# Reshaping an antibody against human leukocyte cell-derived chemotaxin-2

An arginine in a loop of human leukocyte cell-derived chemotaxin-2 meets both chains of an antibody Fv, offering VH a surface to rest on and VL a charge to pair with. Around it lie more loops and a short helix.

Target sequence: GPWANICAGKSSNEIRTCDRHGCGQYSAQRSQRPHQGVDILCSAGSTVYAPFTGMIVGQEKPYQNKNAINNGVRISGRGFCVKMFYIKPIKYKGPIKKGEKLGTLLPLQKVYPGIQSHVHIENCDSSDPTAYL

Starting antibody: VH: EVQLVQSGAEVKKPGSSVKVSCKASGGTSGPGTVSWVRQAPGQGLEWMGVISTFSGYKNYAQKFQGRVTITADESTSTAYMELSSLRSEDTAVYYCARFEIDLLDDRQDDYWGQGTLVTVSS VL: NFMLTQPHSVSESPGKTVTISCTRSSGSIEDFVVQWYQQRPGSAPTTVIYDNTNRPSGVPDRFSGSIDSSSNSASLTISGLKTEDEADYYCQSTDQKNSADVFGGGTKLTVL

The two are predicted to dock like this:
Amino acid sequence: GPWANICAGKSSNEIRTCDRHGCGQYSAQRSQRPHQGVDILCSAGSTVYAPFTGMIVGQEKPYQNKNAINNGVRISGRGFCVKMFYIKPIKYKGPIKKGEKLGTLLPLQKVYPGIQSHVHIENCDSSDPTAYL
Amino acid sequence: EVQLVQSGAEVKKPGSSVKVSCKASGGTSGPGTVSWVRQAPGQGLEWMGVISTFSGYKNYAQKFQGRVTITADESTSTAYMELSSLRSEDTAVYYCARFEIDLLDDRQDDYWGQGTLVTVSS
Amino acid sequence: NFMLTQPHSVSESPGKTVTISCTRSSGSIEDFVVQWYQQRPGSAPTTVIYDNTNRPSGVPDRFSGSIDSSSNSASLTISGLKTEDEADYYCQSTDQKNSADVFGGGTKLTVL
């Protein structure tokens, strides 16, 4: 697809399968609503890359309460708008190029033991991003 | 409040199988896991395996691979653990434990069943 | 694969402080989450510490958890010891590679 590989050391954007905390594909079952994006396998501490050229427009936090993985960004550009979670970003505003370092992955396994470590990416309108991977 | 109620005590002969049930009597309505943990007399806790109640994901401790089967029936809020080819060293209290999955909060809630004594004797 | 090693037993007088250790055999303890369970005789285990240091609702603040990277261990500390604290205590962590839970061997606490 049109998006760059999101995780350092990967040859493709591999979607999380299933573990004790759920499954990674778009619309996988969750407690309150279906999964709003896809989970791309990525080890804690790995470099995370921007999937497309655009602007980092702000911070996006997946949770209301503080925890070790509650961070991420919104990126817009080239007809795309995404939220990316579980990332300590290099910056919260400004230009970013496709494949450029966006940040590092936060330690999901400290918060959810047994989870397949990943970055969560969703379209801003909650549509299925799978075809772009 | 969730309460886990397990099936009653069983006496089994070596070589047979046992199936222990674990019902969530308060009902559950979200993703969760059920783990099975056993405790032989005078011994510590030993993890046997886990099932995700919404996806059917399963994993077993290497020691029990090939002898344990963990299942769940979402319609009855009941999980099951079946252990085959029973030996005297399988005599233990078998516990189920349910852990709620909540990606919106770092709080963890756990519930334990009362335990089921399985005695294996000739 | 890793093991969690606990002392077999500890004892202390009412009103005093006891610490129960839980030493991890491989991998850095600070990279993982440790849970602590209390099991009174004839009862199922209950959680007294989760996420290394947090207490569930209803657990008194005299129970505390800690991590020591230099000894690669977690600890459960019970201050103001009461006779009702006499129980077996287990630490537990998850083996991420095998997606399996690992318990320590358990510690019998006697309050004399």

The structures and binding effects here all come from a computer model, and none is measured. Numbering runs sequentially along each chain. Antibody residues carry VH or VL, while unmarked ones, such as that arginine, R20, are the target's.

## VH D to T at position 106, VL T to K at position 94

VH D106 lies against N67, and VL T94 against P113. What follows from removing a negative charge and adding a positive one?

Predicted affinity is about level, and neither swap is kept. The antibody shifts, bringing VH T106 to Y63 while VL K94 still meets P113. Contacts gained at S31 may offset those lost around C18 and D19.

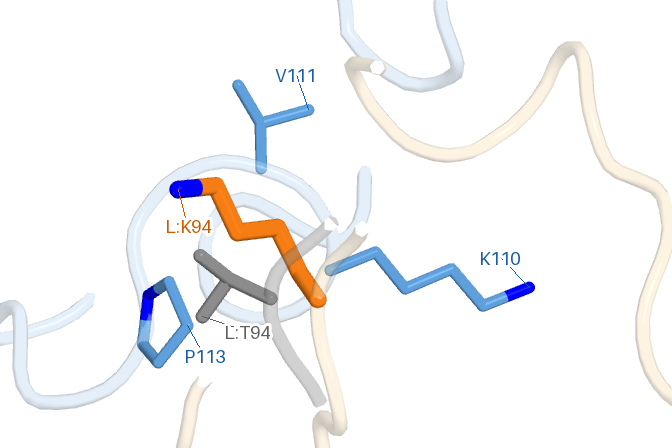
Position 94 of VL goes from T (gray, old) to K (orange, new) near target K110, V111 and P113 (blue). Each close-up shows one of several predicted models, with close polar atoms joined by dashes; some don't hold up in repeat predictions, and the text doesn't count them.

## VL V to T at position 33

VL V33 rests on K110 in the helix. Does trading a methyl for a hydroxyl matter?

Predicted affinity falls sharply, and the antibody has no reliable placement. Since the two side chains are similar in shape, the hydrocarbon stretch of K110 probably favors a nonpolar neighbor.

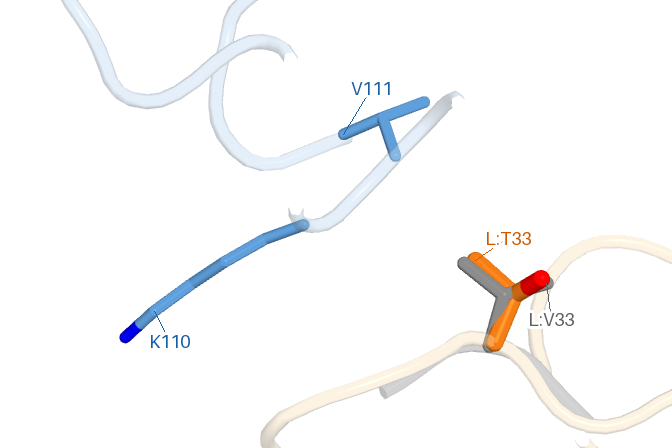
VL V to T at position 33, with K110 and V111.

## VH F to S at position 54, VH L to F at position 103

VH F54 covers G22 and Q29, and VH L103 touches Y112. What if one loop loses a ring and the other gains one?

This is expected to be a much weaker binder. The modelled complex is too uncertain to explain why, and neither swap can be singled out.

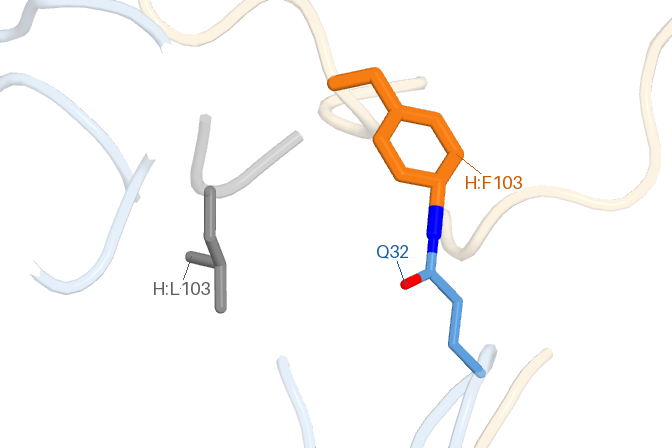
VH L to F at position 103, with Q32.

## VH D to L at position 102, VL S to Y at position 99

VH D102 has no lasting target contact, while the backbone of VL S99 hydrogen-bonds to R20. How do bulkier, greasier residues fare?

They are predicted to weaken binding greatly, leaving no dependable arrangement. Tyrosine may crowd R20, though losing the aspartate could also matter.

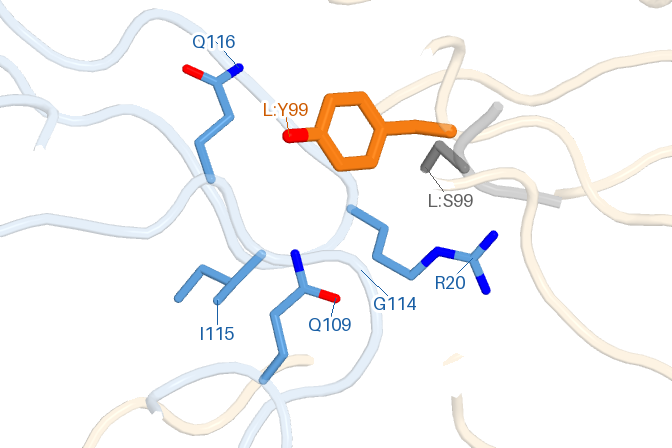
VL S to Y at position 99, with R20, Q109 and G114.

## VH Q to W at position 108, VL Q to E at position 96

VH Q108 grazes V111, and VL Q96 hydrogen-bonds to the backbone of Q109 and G114. What do a large ring and an acid do here?

Predicted affinity drops steeply, and the docking is uncertain. Glutamate lacks glutamine's hydrogen-bond donor, which is one possible cause; tryptophan's bulk is another.

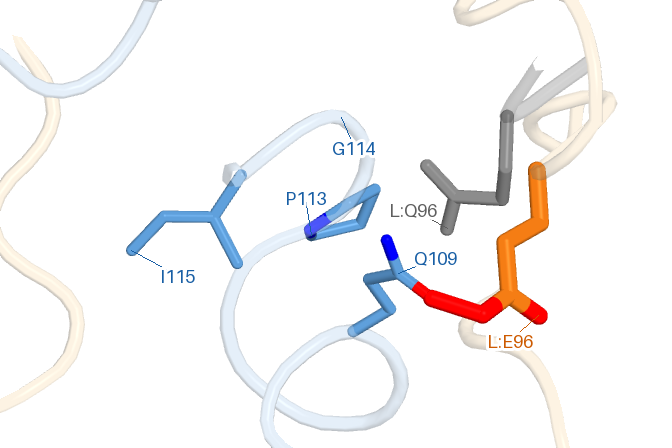
VL Q to E at position 96, with Q109, P113, G114 and I115.

## VH F to N at position 54, VL T to N at position 94

VH F54 sits on G22 and Q29, and VL T94 on P113. Does a small amide suit both places?

The pair is predicted to weaken binding severely, with no trustworthy structure to show the cause. The starting antibody remains the best design so far.

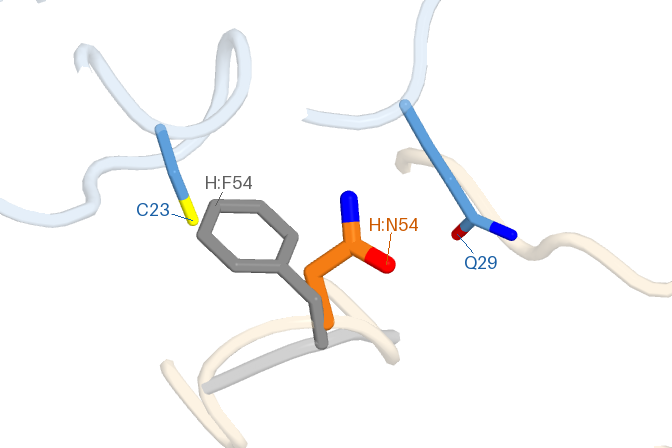
VH F to N at position 54, with C23 and Q29.

## VH S to H at position 52, VH D to G at position 106

VH S52, in CDR-H2, only just reaches D19 and R20, while VH D106 leans on N67. What happens when the first grows and the second loses its side chain?

Predicted affinity rises greatly, and both swaps carry forward. VH H52 lies along R20, H21 and G22, VH G106 hardly meets N67, and some VL contacts around the helix disappear. Histidine plausibly fills space beside the arginine's loop, but glycine may also help by freeing CDR-H3 to bend.

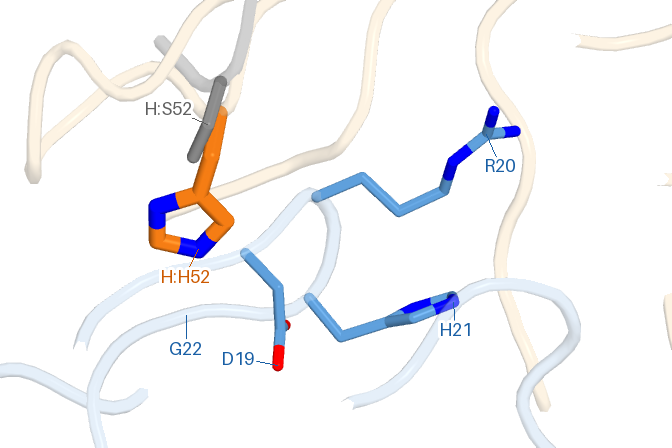
VH S to H at position 52, with D19, R20, H21 and G22.

## VH T to E at position 33, VL N to Y at position 52

VH T33 touches R20 and now hydrogen-bonds to its backbone; VL N52 has no regular target partner. Does the arginine welcome another acid?

A far weaker binder is expected, with no clear docking position. Glutamate may be too long for the place threonine occupies, although the tyrosine could share the blame.

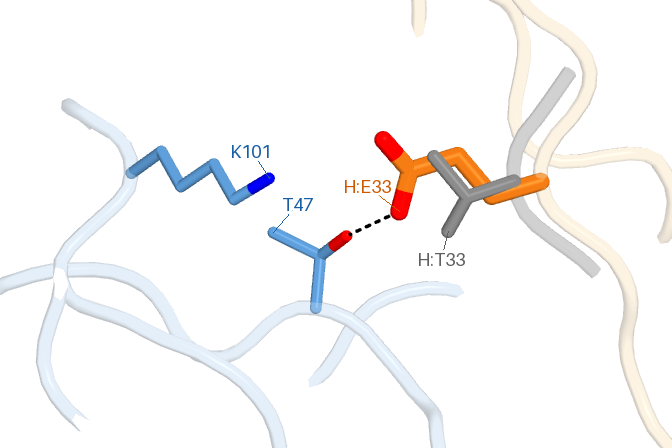
VH T to E at position 33, with T47 and K101, the old binder overlaid on the new pose.

## VH H to Q at position 52, VH L to G at position 104

VH H52 spans R20 to G22, and VH L104 rests against Q64. What comes of more flexible replacements?

Predicted affinity probably falls, so both are set aside. VH Q52 keeps R20 and G22 but misses H21, and VH G104 merely brushes P62, Y63 and Y112. Reduced packing at either position could be responsible.

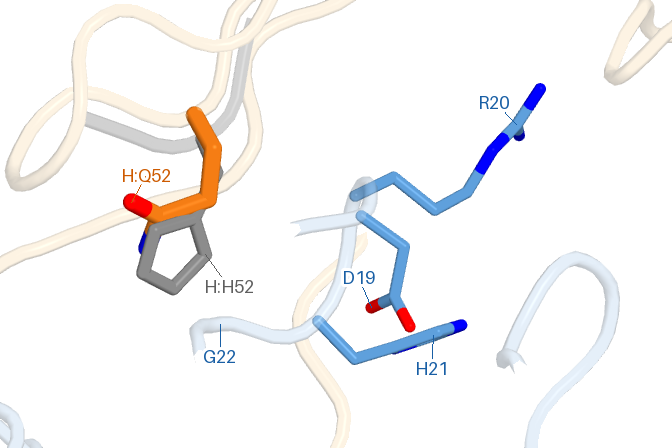
VH H to Q at position 52, with D19, R20, H21 and G22.

## VH I to V at position 101

VH I101, in CDR-H3, nestles against V111 and Y112. What does trimming one carbon do?

The swap is predicted to weaken binding and is not kept. Valine touches the same residues, so its contacts do not explain the loss.

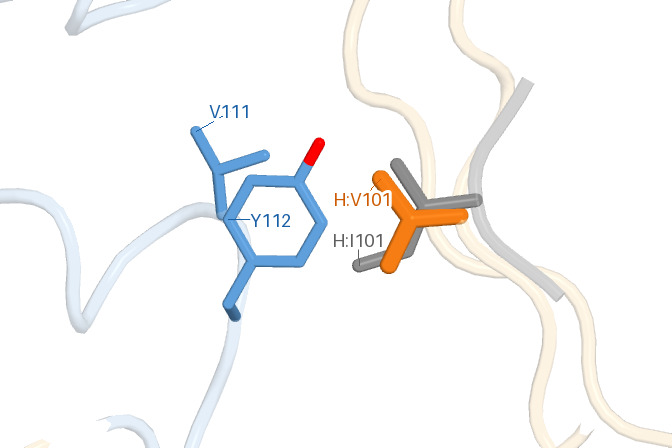
VH I to V at position 101, with V111 and Y112.

## VH F to S at position 54

VH F54 now rests on Q29 alone. How does serine fare as a single swap?

It is predicted to strengthen binding, giving a new best design so far. VH S54 just skims Q29, and the backbone of VL D31 gains a hydrogen bond to Q109. With VH H52 covering G22, the phenyl ring may have become surplus beside a polar glutamine, a situation the earlier swaps here never met.

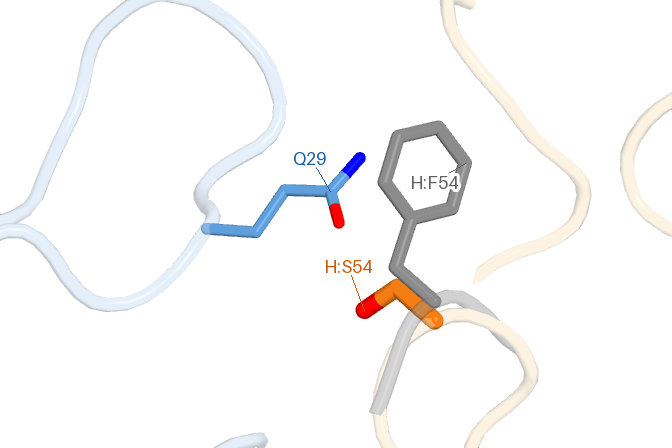
VH F to S at position 54, with Q29.

## VH D to T at position 105, VL S to D at position 99

VH D105 lightly touches N65 and N67, while VL S99 hydrogen-bonds to R20 through backbone and side chain. What if an acid leaves CDR-H3 and another enters CDR-L3?

Predicted affinity rises, and both swaps stay. VL D99 keeps the backbone bond and forms a salt bridge with R20. VH T105 bonds backbone to backbone with N65, and VH D102 and VH L103 gain hydrogen bonds to Q32. The compact charge partner, a better seated CDR-H3, or both may account for the gain.

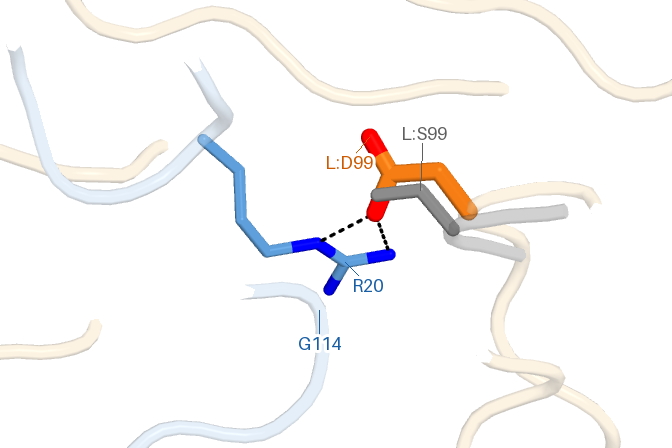
VL S to D at position 99, with R20 and G114.

## VL D to E at position 31, VL F to T at position 32

The backbone of VL D31 bonds to Q109, and VL F32 makes no consistent target contact. Do a longer acid and a smaller neighbor suit CDR-L1?

The result is expected to be a weaker binder. VL E31 retains the bond and VL T32 reaches Q109, but CDR-H3 loses its hydrogen bonds to Q32. The ring may have supported the antibody's own loops.

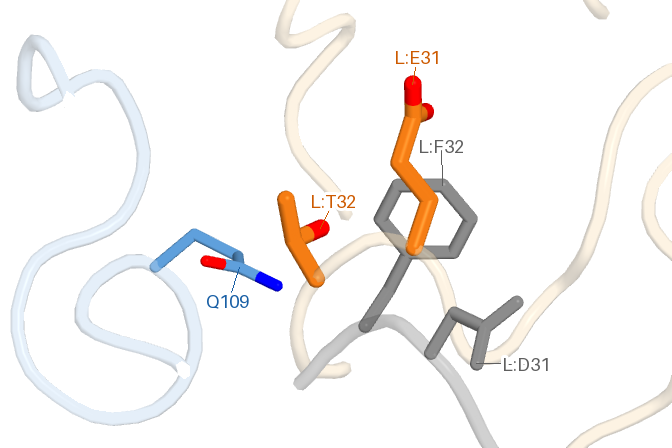
VL D to E at position 31 and F to T at position 32, with Q109.

## VH I to F at position 101, VH D to Y at position 102

VH I101 contacts V111 and Y112, and VH D102 hydrogen-bonds to Q32. What do adjacent aromatic rings bring?

Predicted affinity falls. VH F101 keeps Y112 and reaches H21 and S31 but leaves V111, while VH Y102 loses the bond to Q32. The rings may be too large to preserve the loop's fit.

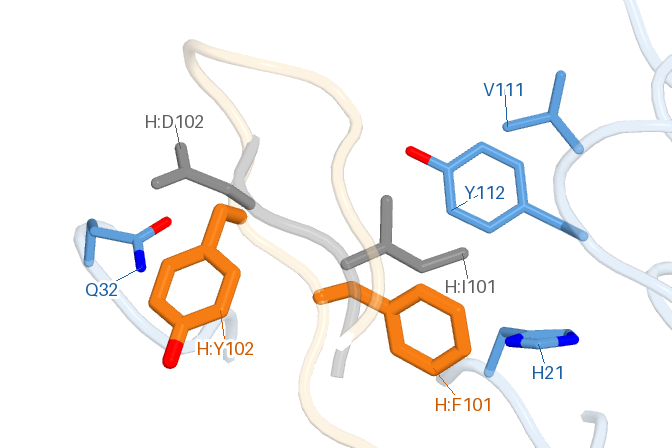
VH I to F at position 101 and D to Y at position 102, with H21, Q32, V111 and Y112.

## VH H to Q at position 52, VH L to G at position 104, in a new setting

VH H52 still spans R20 to G22, but VH L104 now pairs its backbone with that of Q64. How does this step go in the changed antibody?

It is predicted to weaken binding. VH G104 preserves the backbone bond, yet VH Q52 again misses H21, and VH D102 loses its bond to Q32. This suggests a role for histidine's ring without separating it from the glycine's effect.

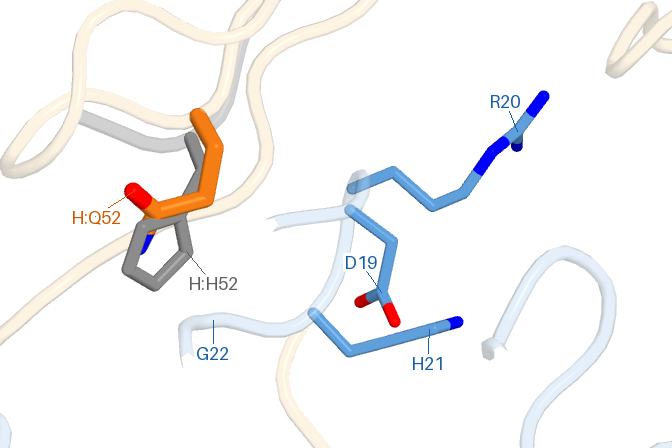
VH H to Q at position 52, with D19, R20, H21 and G22.

## VH I to V at position 101, VH L to F at position 103

VH I101 lies on V111 and Y112, while VH L103 touches R30 and Q32, bonding to the latter through its backbone. What do these familiar swaps do together?

Predicted affinity rises slightly, and both are kept. VH V101 holds the same partners, and VH F103 rests on Q32. Elsewhere, VH T33 gains a hydrogen bond to H21 and VH F99 meets H21 and P113, although the bonds to Q32 go. Since valine alone lowered predicted affinity earlier, its effect seems to depend on its surroundings.

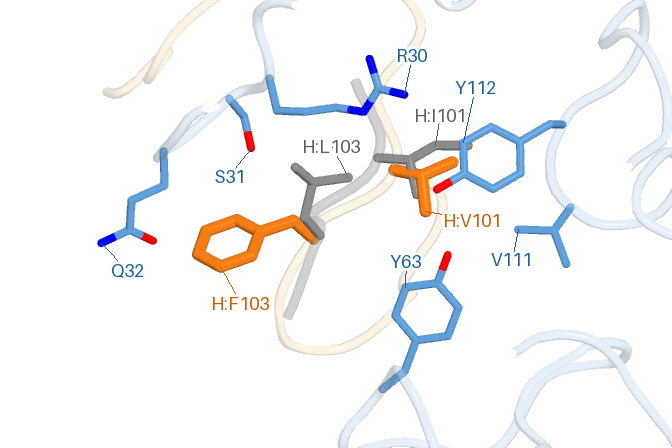
VH I to V at position 101 and L to F at position 103, with R30, Q32, V111 and Y112.

## VH L to D at position 104, VL A to V at position 100

VH L104 lies against Q64 and bonds to its backbone; VL A100 scarcely reaches R20. What do an acid and a little extra bulk change?

Predicted affinity holds about steady, and neither swap is adopted. VH D104 keeps the backbone bond, adding a hydrogen bond to Q32 and a salt bridge with R33, while VL V100 stays peripheral. Bonds lost at H21 and N67 may cancel these gains.

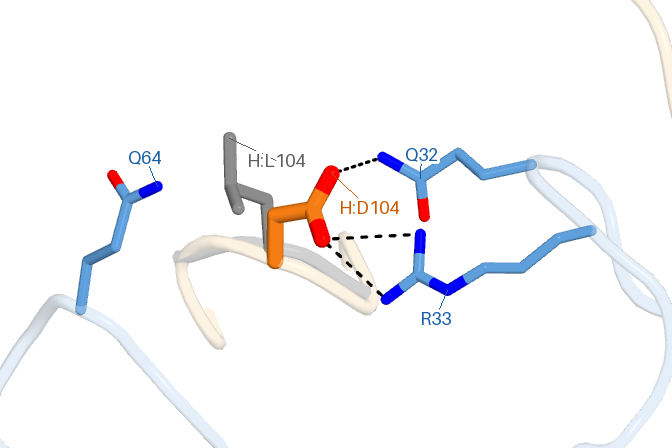
VH L to D at position 104, with Q32, R33 and Q64.

## What this target wants from a binder

The best design overall carries the new residues VH H52, VH S54, VH V101, VH F103, VH T105, VH G106 and VL D99. It is expected to be a far stronger binder than the start.

Its sequence: VH: EVQLVQSGAEVKKPGSSVKVSCKASGGTSGPGTVSWVRQAPGQGLEWMGVIHTSSGYKNYAQKFQGRVTITADESTSTAYMELSSLRSEDTAVYYCARFEVDFLTGRQDDYWGQGTLVTVSS VL: NFMLTQPHSVSESPGKTVTISCTRSSGSIEDFVVQWYQQRPGSAPTTVIYDNTNRPSGVPDRFSGSIDSSSNSASLTISGLKTEDEADYYCQSTDQKNDADVFGGGTKLTVL

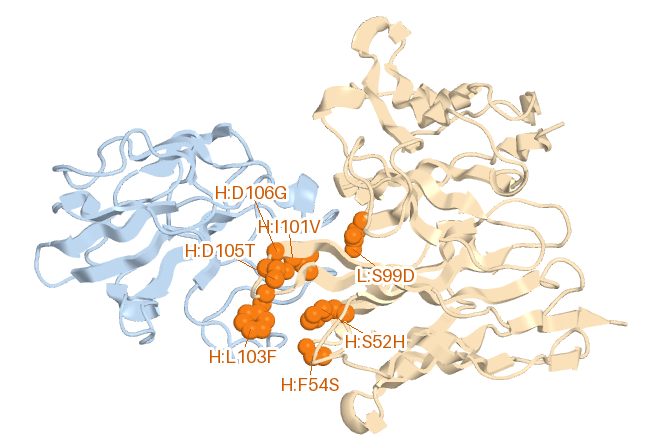
The whole final complex, with the target pale blue, the antibody pale orange and the changed side chains as orange spheres.

The predictions favor enclosing R20, with short acids at VL 99 and VL 101 for its charge, and threonine at VH 33, histidine at VH 52 and tyrosine at VH 57 along its loop. With that histidine present, a small serine suits VH 54.

Around the helix, they favor valine at VL 33 and an acid at VL 51 beside K110, a hydrogen-bonding glutamine at VL 96, and a branched aliphatic residue at VH 101 against V111 and Y112. VH positions 104 to 106 hold Q64, N65 and N67 largely through backbone bonds, so loop shape seems to count there.

They disfavor a polar threonine at VL 33 and, on the less certain evidence of paired swaps, glutamate at VH 33 or VL 96 and aromatic rings at VL 99, VH 101 or VH 102. Extra contacts alone do not ensure higher predicted affinity, and a rejected swap can merit another try once its neighbors change.